# A two-helix binder on a greasy, positively charged face of UPF0102 protein CMI26_00155

The target is UPF0102 protein CMI26_00155 from Opitutae bacterium, possibly only one domain of it. The site poses a mixed chemical problem. Leucine, isoleucine and phenylalanine side chains form a greasy surface that favors burial, yet arginines and lysines stand among them and around them. A binder therefore has to cover hydrophobic surface while giving those positive charges suitable partners. The binder here is a minibinder of 85 residues that meets the site with two helices, called helix 1 and helix 2 below. Structures and outcomes alike are computed, not measured: each complex is predicted, and the effect on binding is read from that prediction.

Target sequence: MALKSWLDQTLLQRFIESIYWRIIGLSNDANRAERGRYGEWLSCRFLKGKGYYVLFANWRNPKDRRDEIDLICKDKEVLVFVEVRARSTSSLVSGYDSLTPRKRRALLRACKSYLNQRKQRPKHFRLDIIEVDLPAGTEGKPEIFHHENIALFPHRFH

Starting binder sequence: MEKSEFQEEEIEILKEEIKEFKKMKKLFNIIFDIVLKEYKIRAKEYGDKEAEKAIKLLKKIKKTVNKVFKETKVDLQARAKYLSQ

Predicted structure:
Amino acid sequence: MALKSWLDQTLLQRFIESIYWRIIGLSNDANRAERGRYGEWLSCRFLKGKGYYVLFANWRNPKDRRDEIDLICKDKEVLVFVEVRARSTSSLVSGYDSLTPRKRRALLRACKSYLNQRKQRPKHFRLDIIEVDLPAGTEGKPEIFHHENIALFPHRFH
Amino acid sequence: MEKSEFQEEEIEILKEEIKEFKKMKKLFNIIFDIVLKEYKIRAKEYGDKEAEKAIKLLKKIKKTVNKVFKETKVDLQARAKYLSQ
């Protein structure tokens, strides 16, 4: 009941926003949450352009809502977990080094939960990070930085 | 909790999303064609220049919405294939 209501709102919101952003673009007065959703939307379009299939967006573990995964995709036979991040002012740091130990543990826990809930465990999987740089005004283009195959999973987990 | 129960819930959610997607697509096309027809009458029969501008925008919106419907269908089909494995 609460899950159904949440899913209905999320689906409709993403559909309307996708239309709005395609026609008009990001509003100049967009708040932080909208900018985050726009970055995720751009990331989805970027990955689809590379031939990925986006299976889930904003997946939450039904048994523990703290477990969140921004995108779950397929690149051919590989299941790809994607973390989408805003590019920081310290963008000189690689995508691997941009994740705090706390974030790494949370992401590992969420990905493990997803994998353990599959009827058949995916044979090949990885973590990618997408960094999104959204310009402050109307004159710059968004920039996407895709970092493939970030180390997250211990060897024995495979 | 058994792994198949979680994936079965994902399948049931997907079925509901497909049902809602079909409803949205049908309703949009019906409503939009009615609205577009009305503006075409205003532009043609009454010389309404603002209606001409509106028709141009409405056609762009319709094209964009149908493209999003097509992309959504691809996403749903990919997820259905994945969950059936």
């Amino acid at each position: 009941m609460a899950l159904k209501s949440w899913l209905d709102q999320t689906l409709l919101q993403r559909f309307i926003e996708s239309i709005y952003w395609r026609i008009i673009g990001l509003s100049n007065d967009a708040n932080r949450a909208e900018r985050g959703r726009y970055g995720e939307w751009l990331s989805c379009r970027f990955l689809k352009g590379k031939g990925y299939y986006v299976l889930f967006a904003n997946w939450r573990n039904p048994k523990d809502r703290r477990d969140e995964i921004d995108l779950i995709c397929k690149d051919k036979e590989v299941l790809v977990f994607v973390e989408v991040r805003a590019r920081s002012t310290s963008s000189l740091v690689s995508g691997y080094d941009s994740l705090t130990p706390r974030k790494r543990r949370a992401l590992l826990r969420a990905c493990k939960s997803y994998l353990n809930q599959r009827k058949q465990r995916p044979k090949h999987f990885r973590l990618d990070i997408i960094e999104v740089d959204l310009p402050a005004g109307t004159e710059g283009k968004p920039e996407i930085f895709h970092h493939e195959n970030i180390a997250l999973f211990p060897h024995r987990f495979h | 909790m058994e792994k198949s129960e979680f994936q079965e819930e994902e399948i049931e959610i997907l079925k509901e999303e497909i049902k809602e997607f079909k409803k949205m697509k049908k309703l949009f096309n019906i409503i939009f064609d009615i609205v577009l027809k009305e503006y075409k009458i205003r532009a043609k029969e009454y010389g309404d220049k603002e209606a001409e501008k509106a028709i141009k925008l409405l056609k762009k919106i319709k094209k964009t919405v149908n493209k999003v419907f097509k992309e959504t269908k691809v996403d749903l089909q990919a997820r259905a294939k994945y969950l059936s494995q």

On the target, Leu11, Leu12, Phe15, Ile19 and Ile23 supply much of the greasy surface, with Arg22 beside them. Leu55 and Phe56 lie on a strand, and Arg118 and Lys119 sit in a loop. In the starting design, the binder's helix 1 runs past Phe15 and the Arg118 loop, while its helix 2 covers Phe15, Ile19 and Ile23 and reaches the strand. Each design below is compared with the incumbent, the best design up to that point.

## Helix 2 over Phe15, Ile19 and Ile23

The first design carries V68L, in the middle of the binder's helix 2. It ranks about level with the starting design, which stays the incumbent. Val68 packs against the target's Phe15, Ile19 and Arg22; Leu68 keeps all three and adds Ser18. Both side chains are greasy and similar in size, which probably explains why computed binding hardly moves.

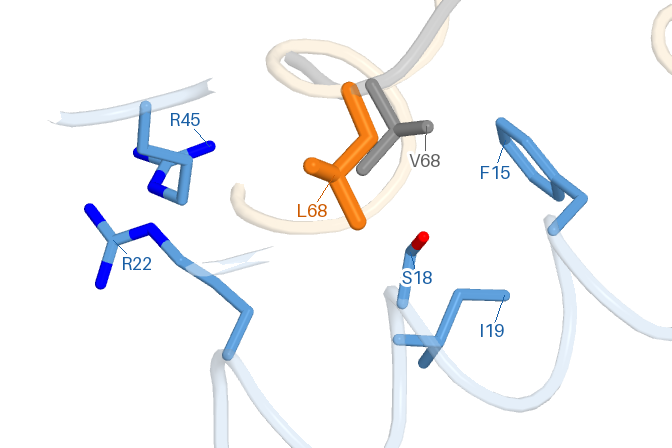
Close-up of V68L, with the old side chain in gray, the new one in orange and target residues Phe15, Ser18, Ile19, Arg22 and Arg45 in blue. Only one of the repeated predictions is pictured each time, with dashes for its possible hydrogen bonds; the description keeps to bonds found in a majority of the models.

The next design combines E10K and M24Q on helix 1 with V65A on helix 2. It ranks worse, and the incumbent stays. Glu10 forms a salt bridge with the target's Arg118, whereas Lys10 has only a faint contact with Trp59. Met24 packs on Phe15; Gln24 touches Phe15 and its neighbors only weakly. Ala65 still reaches Ile19, as Val65 does. Placing a positive charge near Arg118 is a likely cost, but the three substitutions come together and their shares cannot be separated.

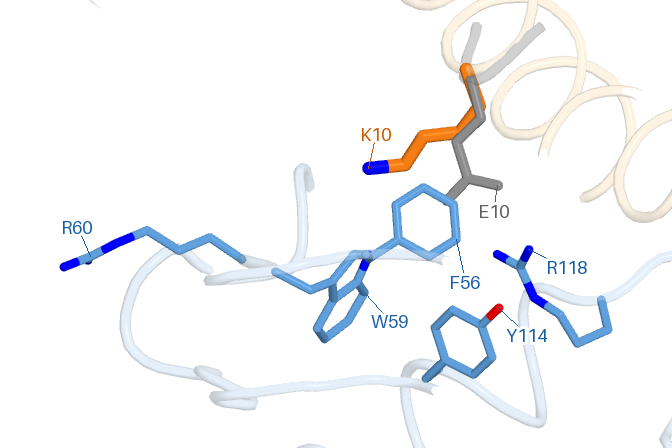
Close-up of E10K, with target residues Phe56, Trp59, Arg60, Tyr114 and Arg118 drawn.

T64V changes a single residue on helix 2, and this design ranks better than the incumbent. It becomes the new incumbent, so Val64 is carried forward. Thr64 and Val64 both pack on the target's Arg22 and Ile23, so the contact partners are the same. What differs is polarity: valine has no hydroxyl group to bury beside Ile23, a plausible reason for computed binding to go up.

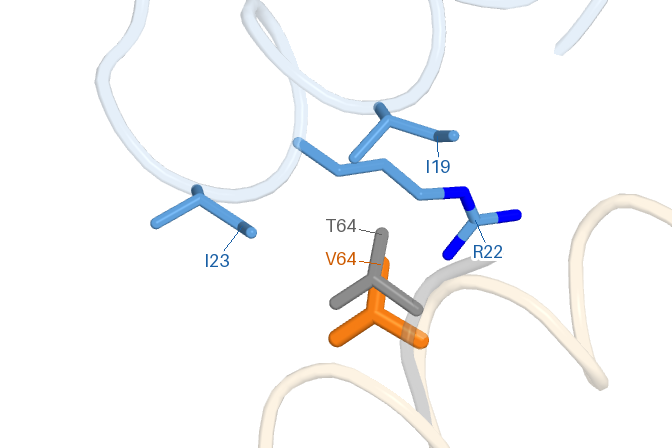
Close-up of T64V, with target residues Ile19, Arg22 and Ile23 drawn.

## The Arg118 loop and the Leu55–Phe56 strand

Q7R on helix 1 is joined by F69Y and R79A on helix 2. The design ranks far worse, and nothing is carried forward. The side chain of Gln7 hydrogen-bonds to the backbone of the target's Lys119. Arg7 bonds instead to the backbone of Gln117 and brings its positive charge close to that of Lys119. Tyr69 has only a weak hold on Phe15, where Phe69 packs firmly. Ala79 still packs on Leu55 and Phe56 but loses the hydrogen bond that Arg79 makes to the backbone of Leu55. The crowding of like charges probably contributes, though no single substitution can be blamed.

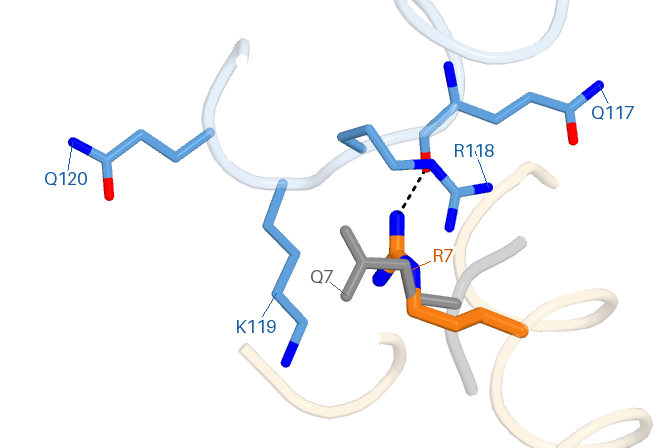
Close-up of Q7R, with target residues Gln117, Arg118, Lys119 and Gln120 drawn.

In the next design, F6L and E20L fall on helix 1 and Q77K on helix 2. It ranks about the same as the incumbent, which keeps its place. Leu6 packs on the target's Pro62, Lys63 and Gln117, just as Phe6 does. Glu20 sits near Asp8, a like charge, while Leu20 packs on Asp8 and Leu11. Residue 77 has no steady contact with the target in either form. For position 6, the likely reading is that a greasy side chain matters more than an aromatic ring.

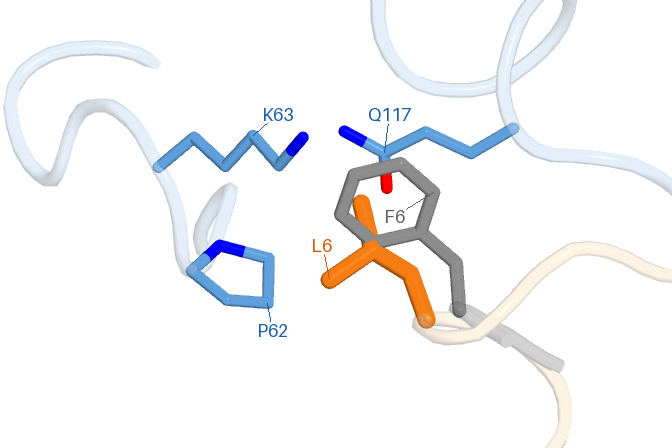
Close-up of F6L, with target residues Pro62, Lys63 and Gln117 drawn.

E10Q is made alone, on helix 1. Computed binding goes down sharply: the design ranks far worse, and Glu10 stays in the incumbent. Glu10 packs on the target's Phe56 and forms a salt bridge with Arg118, while Gln10 holds no steady contact at all. Glutamine is close to glutamate in size but carries no charge, so the missing salt bridge is the likeliest cause.

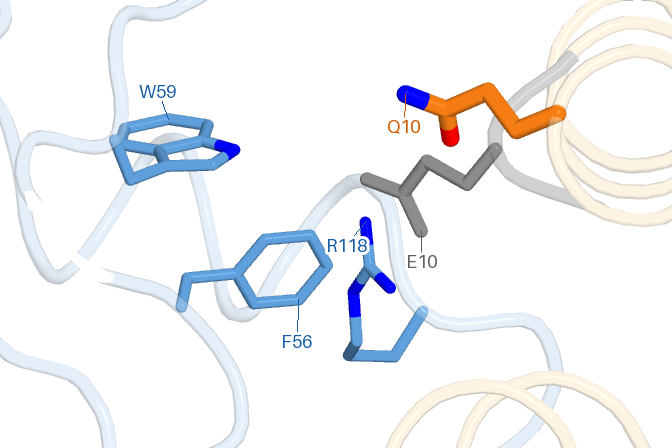
Close-up of E10Q, with target residues Phe56, Trp59 and Arg118 drawn.

A bulkier set follows: Q7W on helix 1, with V74F and R79I on helix 2. This design also ranks far worse, leaving the incumbent in place. Trp7 packs on the target's Arg118 but gives up the hydrogen bond to the backbone of Lys119. Phe74 loses the contact that Val74 makes with Tyr53, and Ile79 only grazes Leu55. Elsewhere, Glu10 loses both Phe56 and its salt bridge with Arg118. That last loss may weigh heavily, given the result for E10Q, but the three substitutions remain entangled.

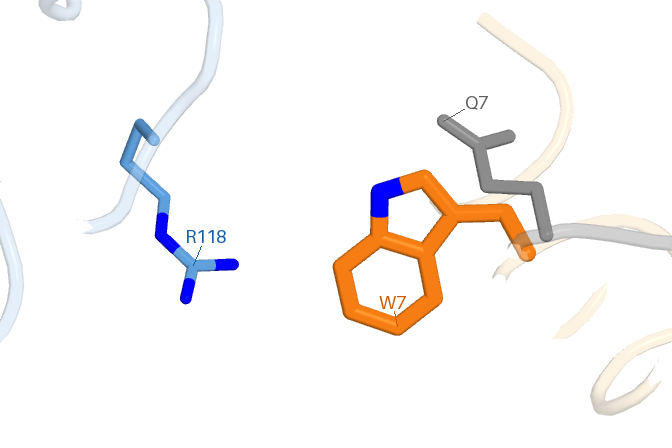
Close-up of Q7W, with the old binder laid onto the new pose and target residue Arg118 drawn.

R79Y tests position 79 of helix 2 by itself. The design ranks far worse, and Arg79 stays. Tyr79 still packs on the target's Phe56 and picks up Leu7, but the hydrogen bond to the backbone of Leu55 disappears. The disturbance spreads to helix 1, where Phe6 loses Gln117 and Glu10 loses both Phe56 and Arg118. The broken salt bridge at Glu10 again offers a likely explanation.

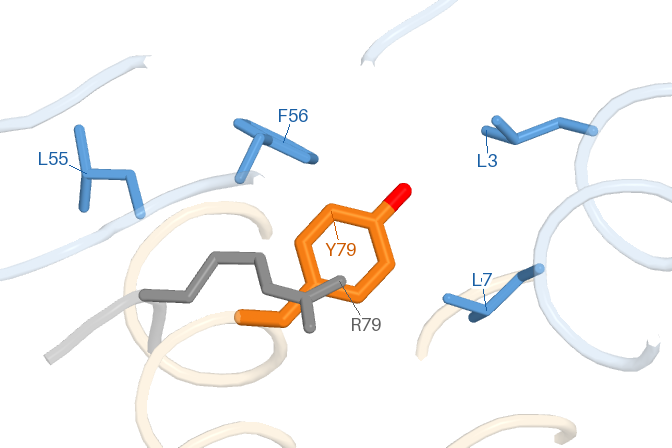
Close-up of R79Y, with target residues Leu3, Leu7, Leu55 and Phe56 drawn.

K3P, near the start of helix 1, is combined with V74I and R79K on helix 2. This design ranks better and becomes the incumbent, so Pro3, Ile74 and Lys79 are all carried forward. Pro3 keeps the contact with the target's Gln117 but drops Asn116. Ile74 touches Tyr53 only lightly. Lys79 retains the positive charge and the packing on Phe56, without the hydrogen bond that Arg79 makes to the backbone of Leu55. The listed contacts become fewer, so they do not explain the gain, and no one substitution can claim it.

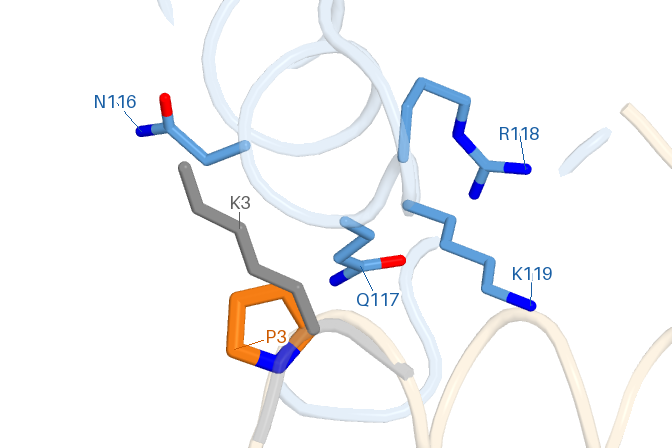
Close-up of K3P, with target residues Asn116, Gln117, Arg118 and Lys119 drawn.

## Helix 1 between Leu11 and Pro62

E9L on helix 1 and K70P within helix 2 make up the next design. It ranks far worse, and the incumbent stays. Neither Glu9 nor Lys70 has a steady contact with the target, yet with both replaced the prediction no longer settles on a trustworthy placement of the binder. Proline generally disrupts the interior of a helix, which makes K70P the likelier culprit, although the pair is not separated here.

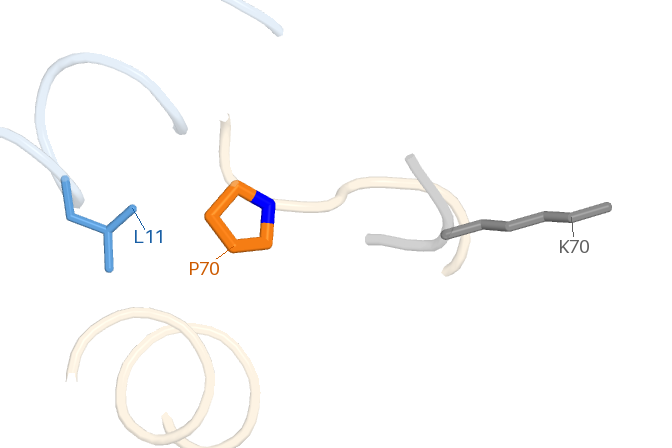
Close-up of K70P, with the variant laid onto the earlier design's pose and target residue Leu11 drawn.

F6I and E20L both alter helix 1. Ranking is essentially unchanged, so neither is kept. Ile6 holds the same three target residues as Phe6: Pro62, Lys63 and Gln117. Leu20 packs on Asp8 and Leu11, where Glu20 has only a faint touch on Leu11. Other contacts appear too, including hydrogen bonds from the binder's Met1 backbone to Lys63 and from the Lys79 side chain to the backbone of Leu55. Why these additions bring no predicted gain is not clear from the contacts.

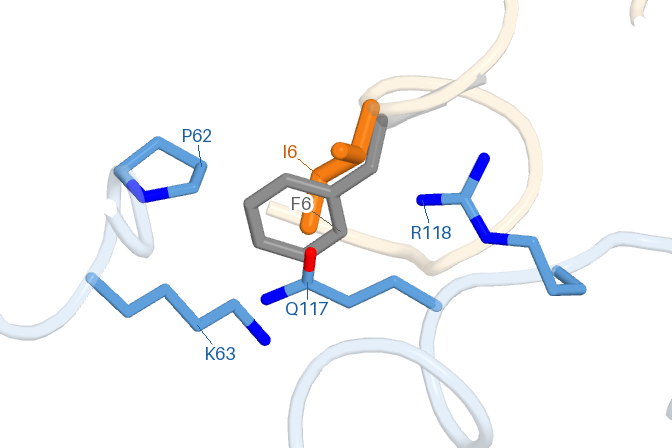
Close-up of F6I in the design that also carries E20L, with target residues Pro62, Lys63, Gln117 and Arg118 drawn.

F6I returns in a design with E17D on helix 1 and I55V on helix 2. Computed binding holds steady, and the incumbent is retained. Ile6 again covers Pro62, Lys63 and Gln117. Asp17 packs on the target's Leu11 but lies close to Asp8, a like charge. Residue 55 has no steady contact before or after. Glu8 of the binder gains a salt bridge with Lys119, so a favorable and an unfavorable charge pairing may roughly offset each other.

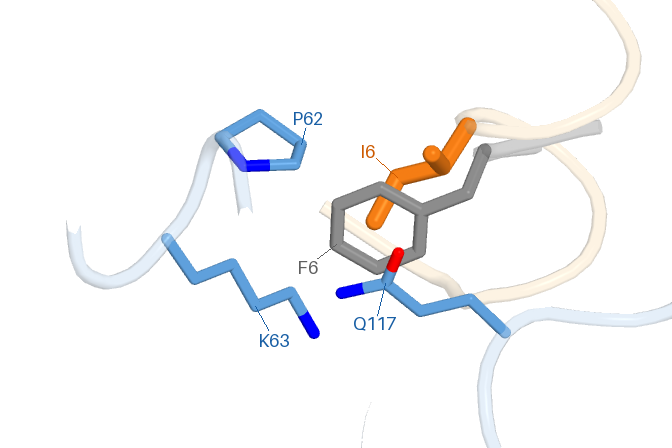
Close-up of F6I in the design that also carries E17D and I55V, with target residues Pro62, Lys63 and Gln117 drawn.

The next design pairs E17K with M24G, both on helix 1. It ranks worse, and both are dropped. Lys17 forms a salt bridge with the target's Asp8 and packs on Leu11, where Glu17 barely reaches Leu11 and Arg14. Gly24 loses everything Met24 holds: Leu11, Leu12 and Phe15. Phe6 also lets go of Lys63 and Gln117, and Glu10 loses its salt bridge with Arg118. Glycine has no side chain to cover a greasy surface, so M24G probably hurts, but its share is not isolated.

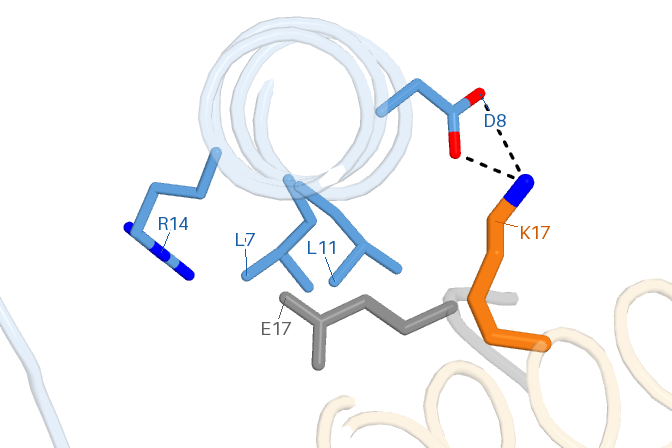
Close-up of E17K, with target residues Leu7, Asp8, Leu11 and Arg14 drawn.

F6I now stands alone. The design ranks level with the incumbent, and Phe6 remains. Ile6 packs on the target's Lys63 and Gln117 but no longer on Pro62. One greasy side chain again stands in for another at little predicted cost.

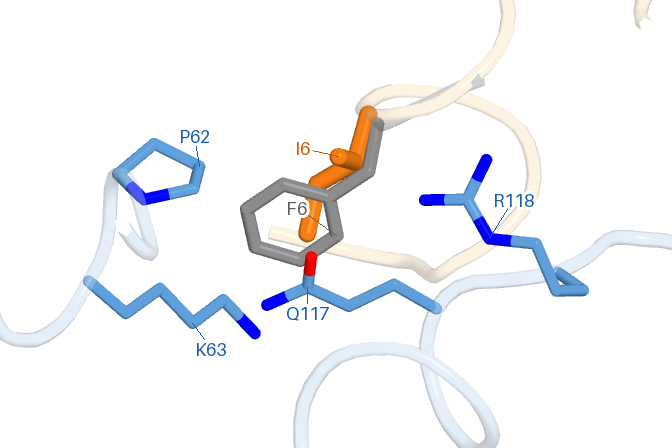
Close-up of F6I made alone, with target residues Pro62, Lys63, Gln117 and Arg118 drawn.

## The chain ends and the helix flanks

S84N lies near the end of the binder's helix 2. Ranking does not shift, and Ser84 stays. Neither serine nor asparagine has a steady contact with the target here. Swapping one small polar residue for another away from the interface would be expected to change little.

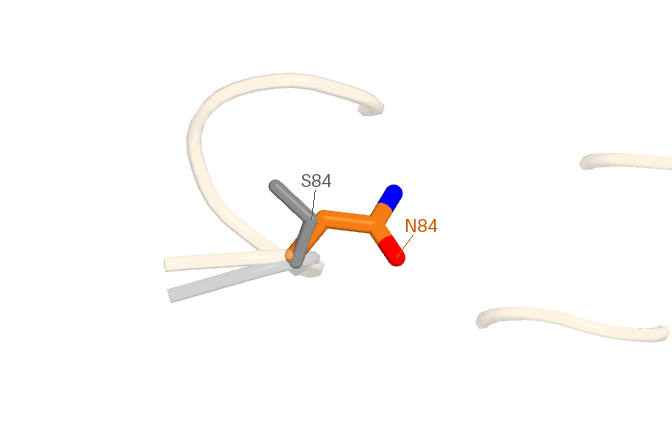
Close-up of S84N, where no target residue is close enough to be drawn.

At the other end of the chain, P3S and E9M alter helix 1. The outcome is again a near tie, leaving the incumbent unchanged. Ser3 packs on the target's Gln117, as Pro3 does. Met9 gains a contact with the target's Met1, and Ile13 of the binder reaches Leu3. These small greasy additions do not register as a predicted gain, and the contacts do not say why.

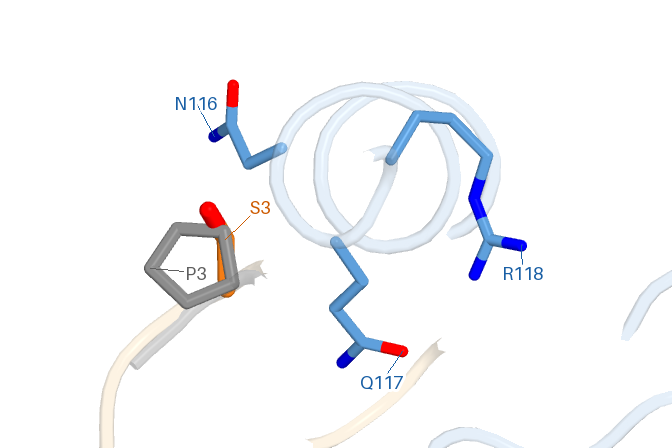
Close-up of P3S, with target residues Asn116, Gln117 and Arg118 drawn.

K67E reverses a charge on helix 2. Despite this, the design ranks about the same, and Lys67 is kept. Lys67 sits close to the target's Arg22, a like charge; Glu67 packs on Arg22 and forms a salt bridge with it. Meanwhile Phe6 loses Gln117, and Met24 loses Leu11 and Leu12. The new attraction may be offset by these losses on helix 1.

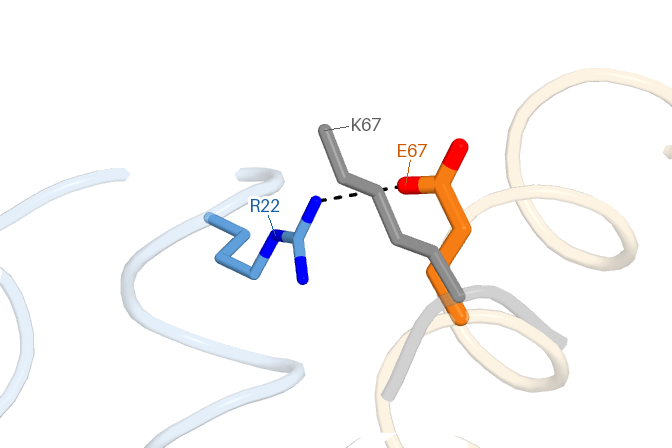
Close-up of K67E, with target residue Arg22 drawn.

E16Y and E20L sit one helical turn apart on helix 1. The design ranks better and takes over as incumbent, carrying both Tyr16 and Leu20. Glu16 has no steady contact, while Tyr16 packs on the target's Leu7. Leu20 packs on Leu7 too, where Glu20 only brushes Leu11. Phe21 gains Leu11 and Phe15, although Met24 gives up Leu11. Replacing two charged side chains with greasier ones beside Leu7 plausibly explains the rise in computed binding. E20L appears earlier beside changes at position 6 without improving the ranking, which hints at Tyr16, but E16Y is never tried alone.

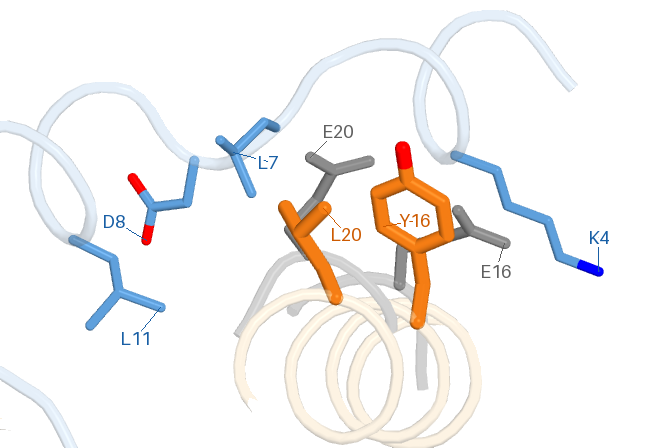
Close-up of E20L and E16Y, with target residues Lys4, Leu7, Asp8 and Leu11 drawn.

This last design is the overall best. It ranks far better than the starting design, and its predicted interface is confident. It differs from the start by K3P, E16Y, E20L, T64V, V74I and R79K.

Best binder sequence: MEPSEFQEEEIEILKYEIKLFKKMKKLFNIIFDIVLKEYKIRAKEYGDKEAEKAIKLLKKIKKVVNKVFKETKIDLQAKAKYLSQ

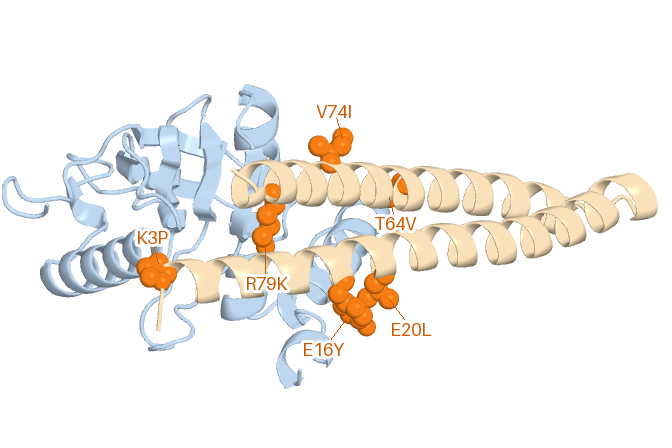
The whole final complex, with the target in pale blue, the binder in pale orange and the side chains that differ from the start as orange spheres.

## What this target wants from a binder

The predictions favor a binder that keeps its greasy side chains on the target's hydrophobic surface and places negative charge where the target is positive. On helix 2, Val64, Val65, Val68 and Phe69 cover the stretch from Phe15 to Ile23. Valine is favored over threonine at position 64, and leucine serves about as well as valine at 68. On helix 1, Met24 covers Leu12 and Phe15. Both designs that replace it, with glutamine or glycine, rank worse, though always alongside other substitutions.

Position 10 gives the clearest lesson about charge. Glutamate pairs with Arg118, and neutralizing it alone is predicted to be very costly. Glu71 and Asp75 make similar pairings with Arg22 and Lys48, but neither is tested. A new salt bridge is no guarantee of a gain: K67E forms one with Arg22 and still only ties.

Position 79, facing Leu55 and Phe56, appears to suit a long, positively charged side chain. Tyrosine alone ranks far worse, and alanine and isoleucine do so in company. Lysine is accepted within a combination that ranks better. Gln7, which bonds to the backbone of Lys119, is best left alone on present evidence, since arginine and tryptophan both appear in designs that fall far behind.

Some positions are forgiving. Phenylalanine, leucine and isoleucine all work at position 6, so the need there seems to be for a greasy side chain rather than a particular shape. Near Leu7, Tyr16 and Leu20 are favored as a pair. The things to avoid are positive charge or lost negative charge beside Arg118, polar or missing side chains over Phe15, and, more tentatively, proline inside helix 2.